Substitutions in a nanobody against an Archaeoglobus metallo-hydrolase

The target is a metallo-hydrolase with the metallo-beta-lactamase fold, from the archaeon Archaeoglobus. The site combines strands, loops and short stretches of helix, and the binder is a 118-residue nanobody. Every structure and binding effect described here is a computed prediction rather than a measurement.

Target sequence, possibly a single domain: MKLKSRGCNVYFVEIKGKSFLIDTGTDGRLVAKQVKELDGVLITHAHFDHVAGVRELEKVFGCPIYVHPHDAPYLLGEKEFSFHGVIGKMVKMLEKLFRFTPPENVRSILEVDANVVHTPGHTPGSVCIFVNENAYCGDLLRGGGKLSRKEFCSDYEKYLNSVKLFLSLDWKKAFPGHGSGIDKSTKIKIT

Starting nanobody: QVQLQESGGGLVQAGGSLRLSCAGSGRTSGLTRMAWFRQAPGKEREFVSSINVYTGSTVYRDSVKGRFTIARDNAANAVYLQMNSLKPEDTAVYYCAAYFLLETGGYWGQGTQVTVSS

Here is the predicted structure of the unmutated complex.
């Protein structure tokens, strides 16, 4: 279920009787109002628009924050992403406006009893989370099946390989971090 | 529809080695990830290691890094955990888990006991 959010799409899912959010957006209080309880927050990748609400949600629910180990240093403020070009510099400045206190209870997303596939390149720890026929793909694809910008990728070659892998997998609907859902029947342009 | 069978557990002296095996039967298509977890008496189940089927990428719990090695048999739904330099704190029941496309969670084995004597 897609929630009201800012910065990115935020989804509420149930996995084996446990309740999770997928990403946080930039306004964790807005998201927190829409759910009663959480067993955890699943992070697709640690870009600021997906994680800036994380501390607010952790405080309200007392739940763990799950992220891939390769993105954990960025979530904890130990590493910073490099963005490229003029657009990348603008996004880097915007990132500073959404600084947040790192969460205290960070665990590997691989600990969750969930189908998580590592799809690196947009960030080192980018993942897709599969819930039945649905794929929560973060910024691996944008709405309408569009690619993420090269300027925002940590490793664009790995990113493209992860997109090719994702398109080869047997999902029916993808729910991106930005924009509308994507049916597998949609032709996706890789250029 | 998927059964996982762990083997290779047992009693070993500290500093010794064991190799755990996990063989899956039934479904073979759509496998995305295999993992090892463990649970000591009175403690929560904890992550040990994971291997991504598509990339071969491995992840380890910090306390086992450099001592344990996860590997997958390319020809089968099988995964191994080579455990070297074993310590008493590694004593636990070790569980295998396998994750498949179109499934919400993993399939789990019954576990194999590993006991490391001091």
């Amino acid at each position: 279920m897609k929630l009201k959010s800012r910065g990115c799409n935020v989804y509420f899912v149930e996995i084996k009787g446990k309740s999770f959010l997928i990403d946080t957006g930039t306004d964790g209080r807005l998201v927190a109002k829409q759910v009663k309880e959480l067993d955890g927050v699943l992070i697709t990748h640690a870009h600021f628009d997906h994680v800036a609400g994380v501390r607010e949600l952790e405080k309200v629910f007392g739940c763990p924050i799950y992220v891939h180990p390769h993105d954990a240093p960025y979530l904890l403020g130990e590493k910073e992403f490099s963005f490229h070009g003029v657009i990348g510099k603008m996004v880097k400045m915007l990132e500073k406006l959404f600084r947040f206190t790192p969460p205290e209870n960070v665990r590997s997303i691989l600990e969750v009893d969930a189908n998580v596939v590592h799809t690196p390149g947009h960030t080192p720890g980018s993942v897709c989370i599969f819930v039945n026929e649905n794929a929560y793909c973060g910024d691996l694809l944008r709405g309408g099946g569009k690619l993420s910008r090269k300027e925002f990728c940590s490793d664009y070659e790995k990113y493209l390989n992860s997109v090719k892998l994702f398109l080869s997998l047997d999902w029916k609907k993808a729910f991106p971090g930005h924009g509308s859902g994507i049916d597998k029947s949609t032709k996706i342009k890789i250029t | 529809q998927v059964q996982l069978q762990e083997s290779g557990g047992g009693l070993v002296q500290a500093g010794g080695s064991l190799r755990l095996s996990c063989a899956g039967s039934g479904r073979t298509s759509g496998l995305t990830r295999m993992a090892w977890f463990r649970q000591a008496p009175g403690k929560e189940r904890e992550f040990v290691s994971s291997i991504n089927v598509y990339t071969g990428s491995t992840v380890y719990r910090d306390s086992v890094k450099g001592r344990f090695t996860i590997a997958r048999d390319n020809a089968a739904n099988a995964v191994y955990l080579q455990m070297n330099s074993l310590k008493p704190e590694d004593t636990a029941v070790y569980y295998c888990a396998a994750y498949f496309l179109l499934e919400t969670g993993g399939y789990w084995g019954q576990g194999t006991q590993v006991t490391v004597s001091s």

Numbering runs sequentially along each chain, without an antibody scheme. The target presents an extended segment from Leu110 to His118, flanked by a hydrophobic patch of Phe130, Leu165 and Leu169. The nanobody's CDR1 and CDR3 meet the segment, while its Tyr54 and Leu101 cover the patch. Its framework residues Phe37 and Phe47 rest on the target's Glu111, and Trp108 hydrogen-bonds to the target's Asp113. Each step alters the nanobody and is judged against the best design so far.

The first step changes Arg33 to Ala, and the variant loses much of its predicted affinity. This CDR1 arginine lies against the target's Leu110 and hydrogen-bonds to the backbone of Leu110, Ala114 and Val116. Alanine leaves no reliable pose, probably because a methyl group can neither reach that backbone nor donate hydrogen bonds.

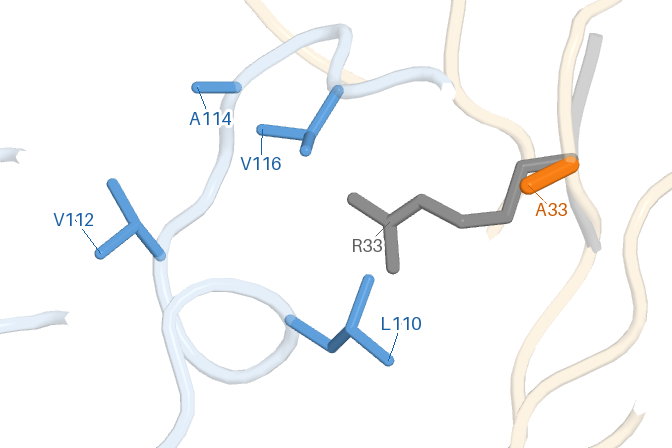
Arg33 to Ala, overlaid on the earlier pose, with the old side chain gray, the new one orange and the target's Leu110, Ala114 and Val116 blue. Each close-up shows one of several predicted models, with close polar atoms joined by dashes; the description keeps to bonds found in a majority of the models.

In terms of predicted binding, Thr32 to Gln is a large setback. The CDR1 threonine hydrogen-bonds to the target's Asn115 and touches Val117. Glutamine is also polar, but the variant cannot be placed confidently, suggesting that this spot suits a compact side chain.

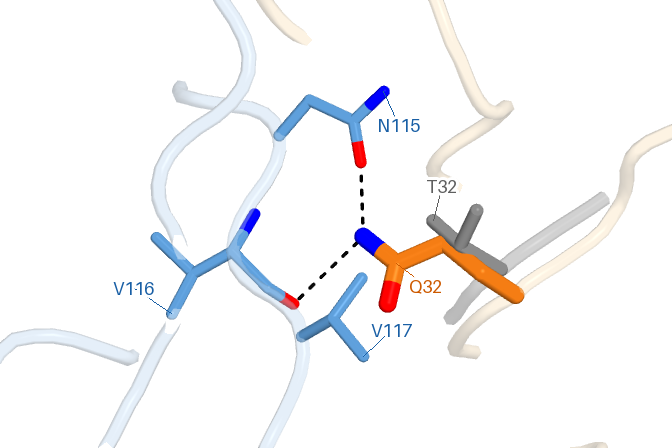
Thr32 to Gln beside the target's Asn115, Val116 and Val117.

Against the best design so far, Arg33 to Gly with Tyr99 to Trp and Thr104 to Pro likely loses by a wide margin. In CDR3, Tyr99 lies along the target's Asp113 to Asn115 and hydrogen-bonds to Asp113, while Thr104 touches Ile15 and hydrogen-bonds to Asn132. No dependable pose remains. Losing the arginine might suffice, but the three effects cannot be separated.

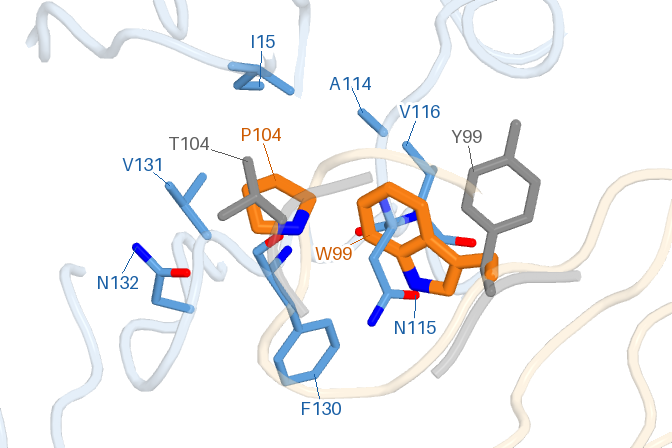
Thr104 to Pro and Tyr99 to Trp, overlaid on the earlier pose, near the target's Ile15, Asn115 and Asn132.

The variant with Phe100 to Ile, Leu102 to Arg and Gly105 to Thr loses predicted affinity heavily. In CDR3, Phe100 bonds through its backbone to the target's Asn115, Leu102 rests on Glu133, and Gly105 grazes Lys16, Asp113 and Ala114. The new pose is uncertain. Branched residues may strain the loop, though no single cause is isolated.

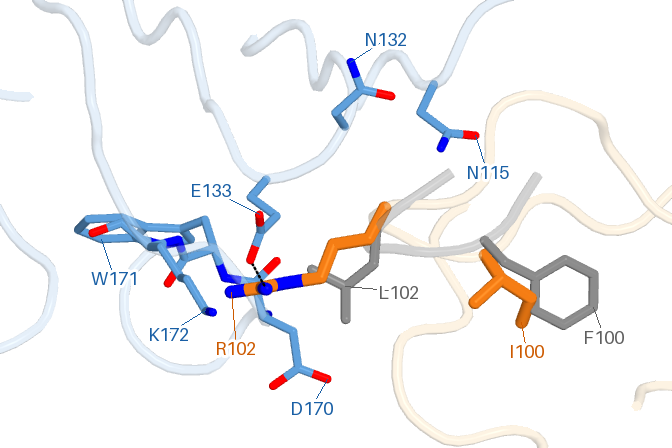
Leu102 to Arg and Phe100 to Ile near the target's Asn115 and Glu133.

Phe100 to Ser, Leu102 to Ser and Glu103 to Ile together improve predicted binding, and all three are carried forward. Ser100 keeps the backbone bond to the target's Asn115, so that bond needs no aromatic ring. Ser102 gives up the contact with Glu133, and Ile103 lacks the glutamate's glancing contacts. The nanobody's Gly106 also loses a backbone bond to the target's Lys16, keeping one to Asp113. The contacts do not explain the gain, which belongs to the set as a whole.

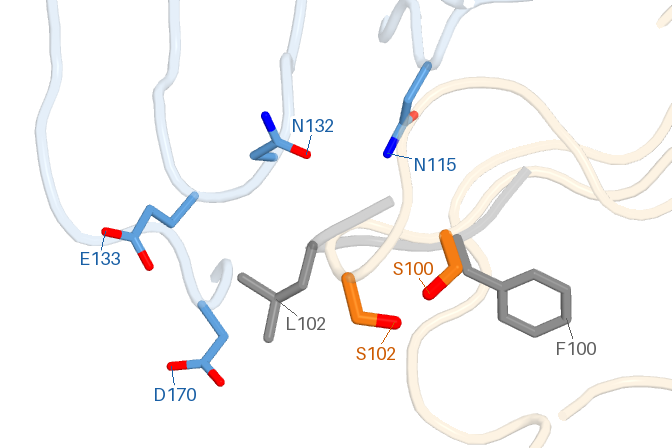
Phe100 to Ser and Leu102 to Ser near the target's Asn115 and Glu133.

Tyr99 to Phe likely loses badly to this new best design. Phenylalanine keeps the ring but lacks the hydroxyl that can bond to the target's Asp113, and it yields no trustworthy pose. The ring alone appears insufficient.

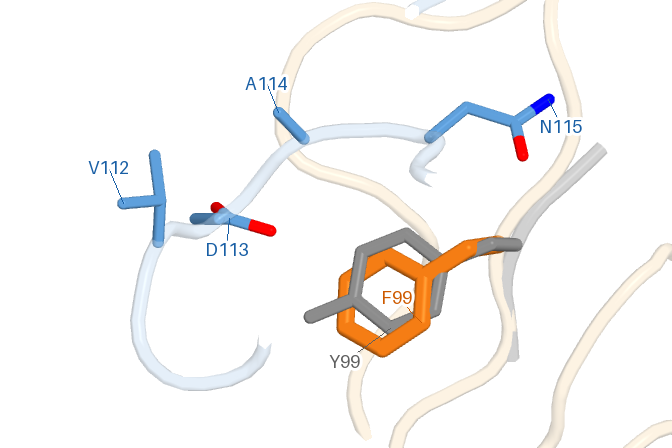
Tyr99 to Phe, overlaid on the earlier pose, beside the target's Asp113, Ala114 and Asn115.

The Ser57 to Gly variant loses predicted affinity. This CDR2 serine only brushes the target's His118, and glycine makes no lasting contact, while the nanobody's Arg33 regains a bond to the backbone of the target's Leu110. These shifts explain little, although glycine may loosen the loop.

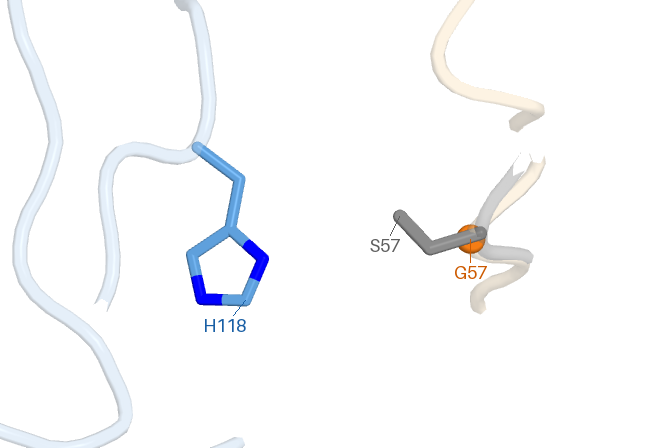
Ser57 to Gly near the target's His118.

For computed binding, Ser50 to Asn with Asn52 to Leu and Gly106 to Ser is a long way backward. In CDR2, position 50 still only grazes the target's Leu110, while Leu52 settles against His118. Ser106 hydrogen-bonds to the target's Lys16 and Asp113. However, the nanobody's Arg33 trades its bond to the Val116 backbone for one to Leu110, and Thr104 slides from the target's Ile15 onto Asn132. The new contacts may come at the expense of more valuable ones.

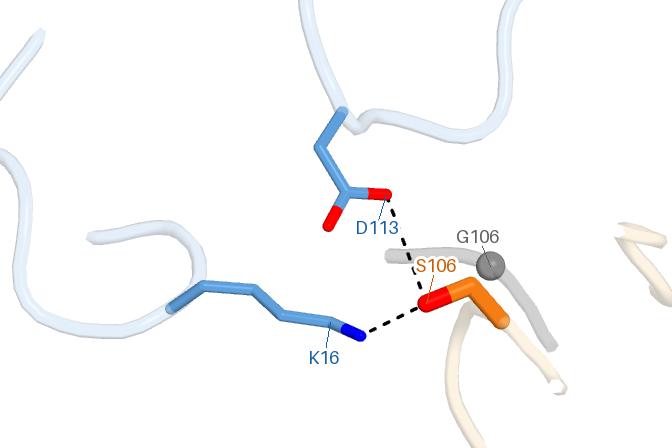
Gly106 to Ser beside the target's Lys16 and Asp113.

Against the best design so far, Thr104 to Asn likely binds far more weakly. Threonine offers a methyl group suited to the target's Ile15 and a hydroxyl suited to Asn132. Asparagine retains only the polar character, which may be why no convincing pose emerges.

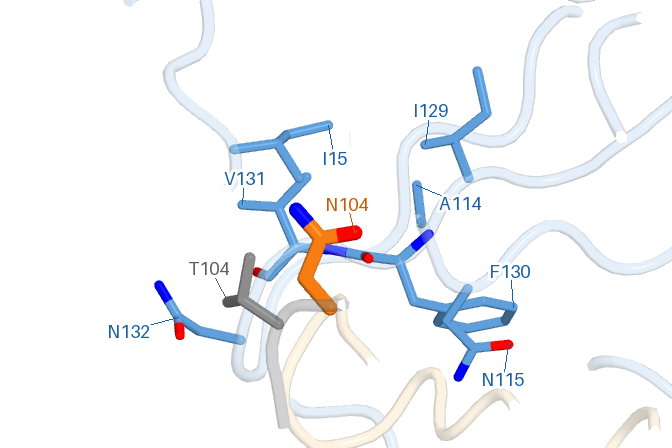
Thr104 to Asn, overlaid on the earlier pose, near the target's Ile15 and Asn132.

The variant combining Tyr99 to Glu, Leu101 to Ile and Gly106 to Ala suffers a large predicted loss of affinity. It has no reliable pose. Glutamate would bring negative charge near the target's Asp113, isoleucine reshapes the residue covering Phe130, Leu169 and Asp170, and alanine adds bulk where the backbone bonds to Asp113. Any of these could contribute.

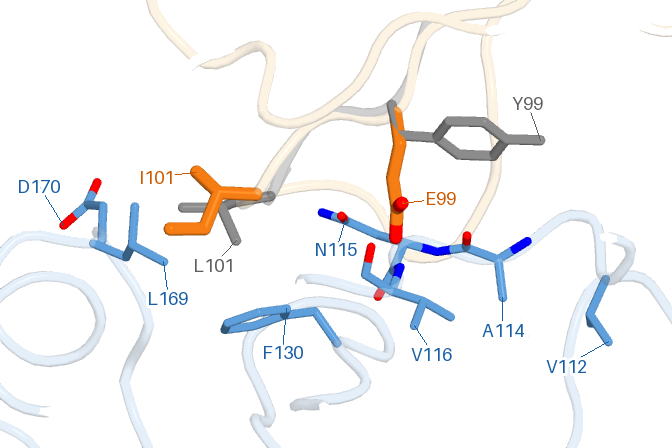
Leu101 to Ile and Tyr99 to Glu, overlaid on the earlier pose, near the target's Asn115, Phe130 and Leu169.

In terms of modelled binding, Thr104 to Trp is a major setback. Tryptophan still touches the target's Ile15 and hydrogen-bonds to Asn132, and it now leans on Asn132 too, so the contacts do not account for the loss. Since asparagine also fares poorly, threonine's small, branched shape may be what matters.

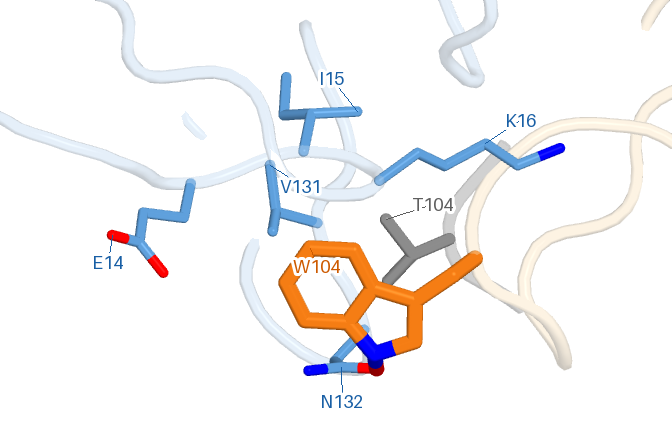
Thr104 to Trp beside the target's Ile15 and Asn132.

Tyr99 to Ala likely loses heavily on binding. Alanine removes both the hydroxyl and the ring lying along the target's Asp113 to Asn115, and the pose becomes uncertain. Together with the phenylalanine result, this suggests that the whole tyrosine is needed.

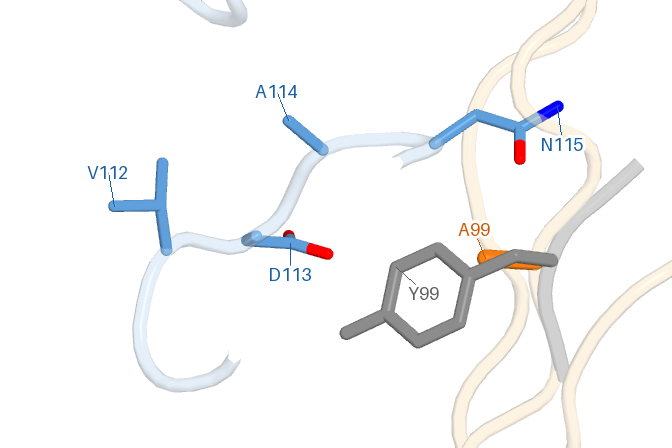
Tyr99 to Ala, overlaid on the earlier pose, beside the target's Asp113, Ala114 and Asn115.

The variant with Tyr54 to Asp, Tyr99 to Arg and Ser100 to Thr drops sharply in predicted affinity. Aspartate puts a charge where a CDR2 ring covered the target's Leu165 and Leu169, and threonine adds a branch at the residue bonded to Asn115. Arginine could in principle pair with the target's Asp113, but this combination finds no dependable pose, and the cause is unresolved.

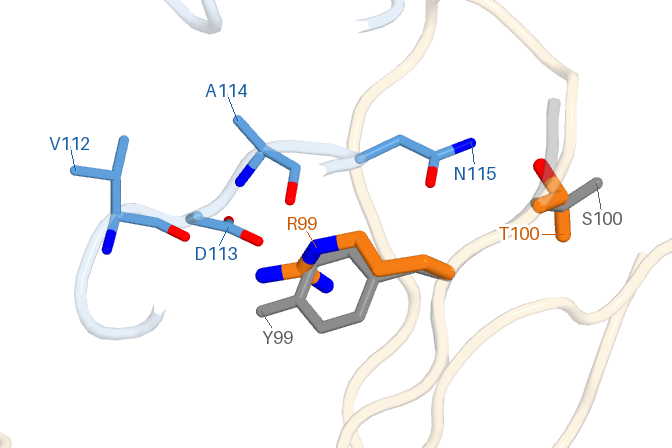
Tyr99 to Arg and Ser100 to Thr, overlaid on the earlier pose, near the target's Asp113 and Asn115.

In terms of predicted binding, Asn52 to Glu is an improvement, and it is carried forward. Asparagine only skims the target's Val117 and His118, whereas the longer glutamate lies against His118 and hydrogen-bonds to its backbone. The nanobody's Leu101 also gains contact with the target's Trp171. A carboxylate reaching a backbone amide plausibly anchors this end of the segment.

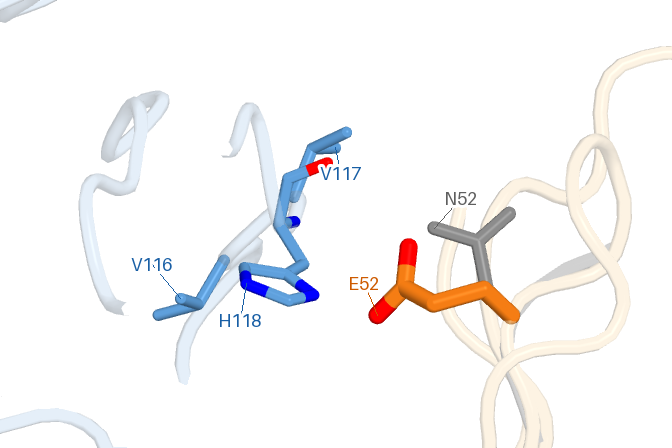
Asn52 to Glu beside the target's Val117 and His118.

Against the updated best design, Ser50 to Tyr likely loses by a wide margin. Where serine barely reaches the target's Leu110, tyrosine presses on it and hydrogen-bonds to His68. The nanobody's Tyr99 also recovers a bond to the target's Asp113, absent from the updated design. Yet Arg33 loses both its packing on Leu110 and its bond to the Val116 backbone, and Leu101 leaves Trp171. The bulky ring seems to displace the arginine.

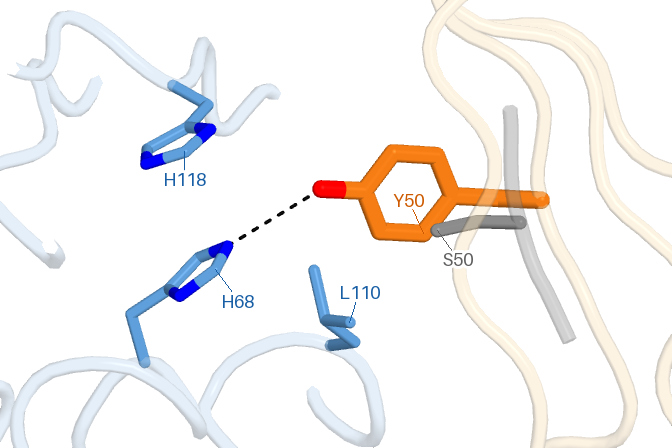
Ser50 to Tyr among the target's His68, Leu110 and His118.

The variant with Tyr99 to Thr, Leu101 to Phe and Gly105 to Arg loses much of its predicted affinity. It shortens the side chain along the target's Asp113 to Asn115, enlarges the one on Phe130, Leu169 and Trp171, and adds a long cation near Lys16. No credible pose results, and the individual effects remain unknown.

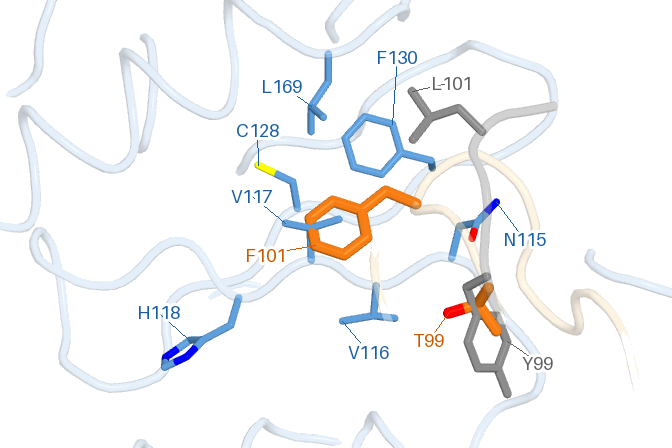
Leu101 to Phe and Tyr99 to Thr, overlaid on the earlier pose, near the target's Asn115, Phe130 and Leu169.

The best design overall carries Asn52 to Glu, Phe100 to Ser, Leu102 to Ser and Glu103 to Ile. It is predicted to bind far better than the starting nanobody, with a confidently modelled interface.

Final nanobody: QVQLQESGGGLVQAGGSLRLSCAGSGRTSGLTRMAWFRQAPGKEREFVSSIEVYTGSTVYRDSVKGRFTIARDNAANAVYLQMNSLKPEDTAVYYCAAYSLSITGGYWGQGTQVTVSS

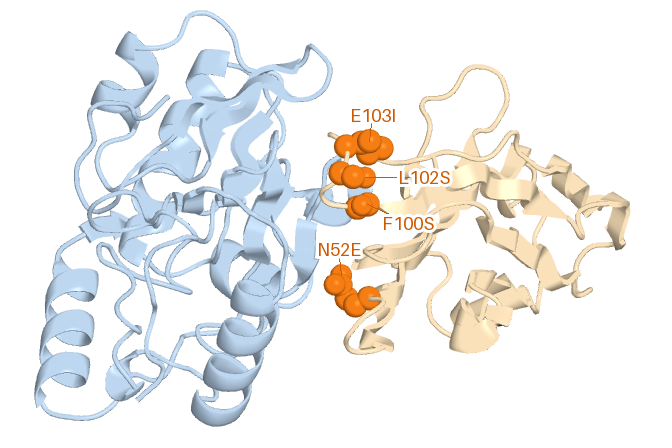
The final complex, with the target pale blue, the nanobody pale orange and the side chains that differ from the start as orange spheres.

The predictions favor a binder that hydrogen-bonds to the backbone of the target's extended segment, with Arg33 reaching Ala114 and Val116, and Glu52 reaching His118. They favor compact threonines at binder position 32, against Val117, and at 104, between Ile15 and Asn132. Position 99 prefers tyrosine along Asp113 to Asn115, although its hydrogen bond is absent from the final model, leaving the hydroxyl's role uncertain. Hydrophobic Tyr54 and Leu101 cover the patch around the target's Leu169, and Ser100 and Gly106 supply backbone bonds, though these positions are varied only in combinations.

The predictions disfavor shortening Arg33, replacing Tyr99 or either threonine, glycine at binder position 57, and bulk at position 50. Above all, they disfavor extra contacts that come with the loss of the bond between the binder's Arg33 and the target's Val116.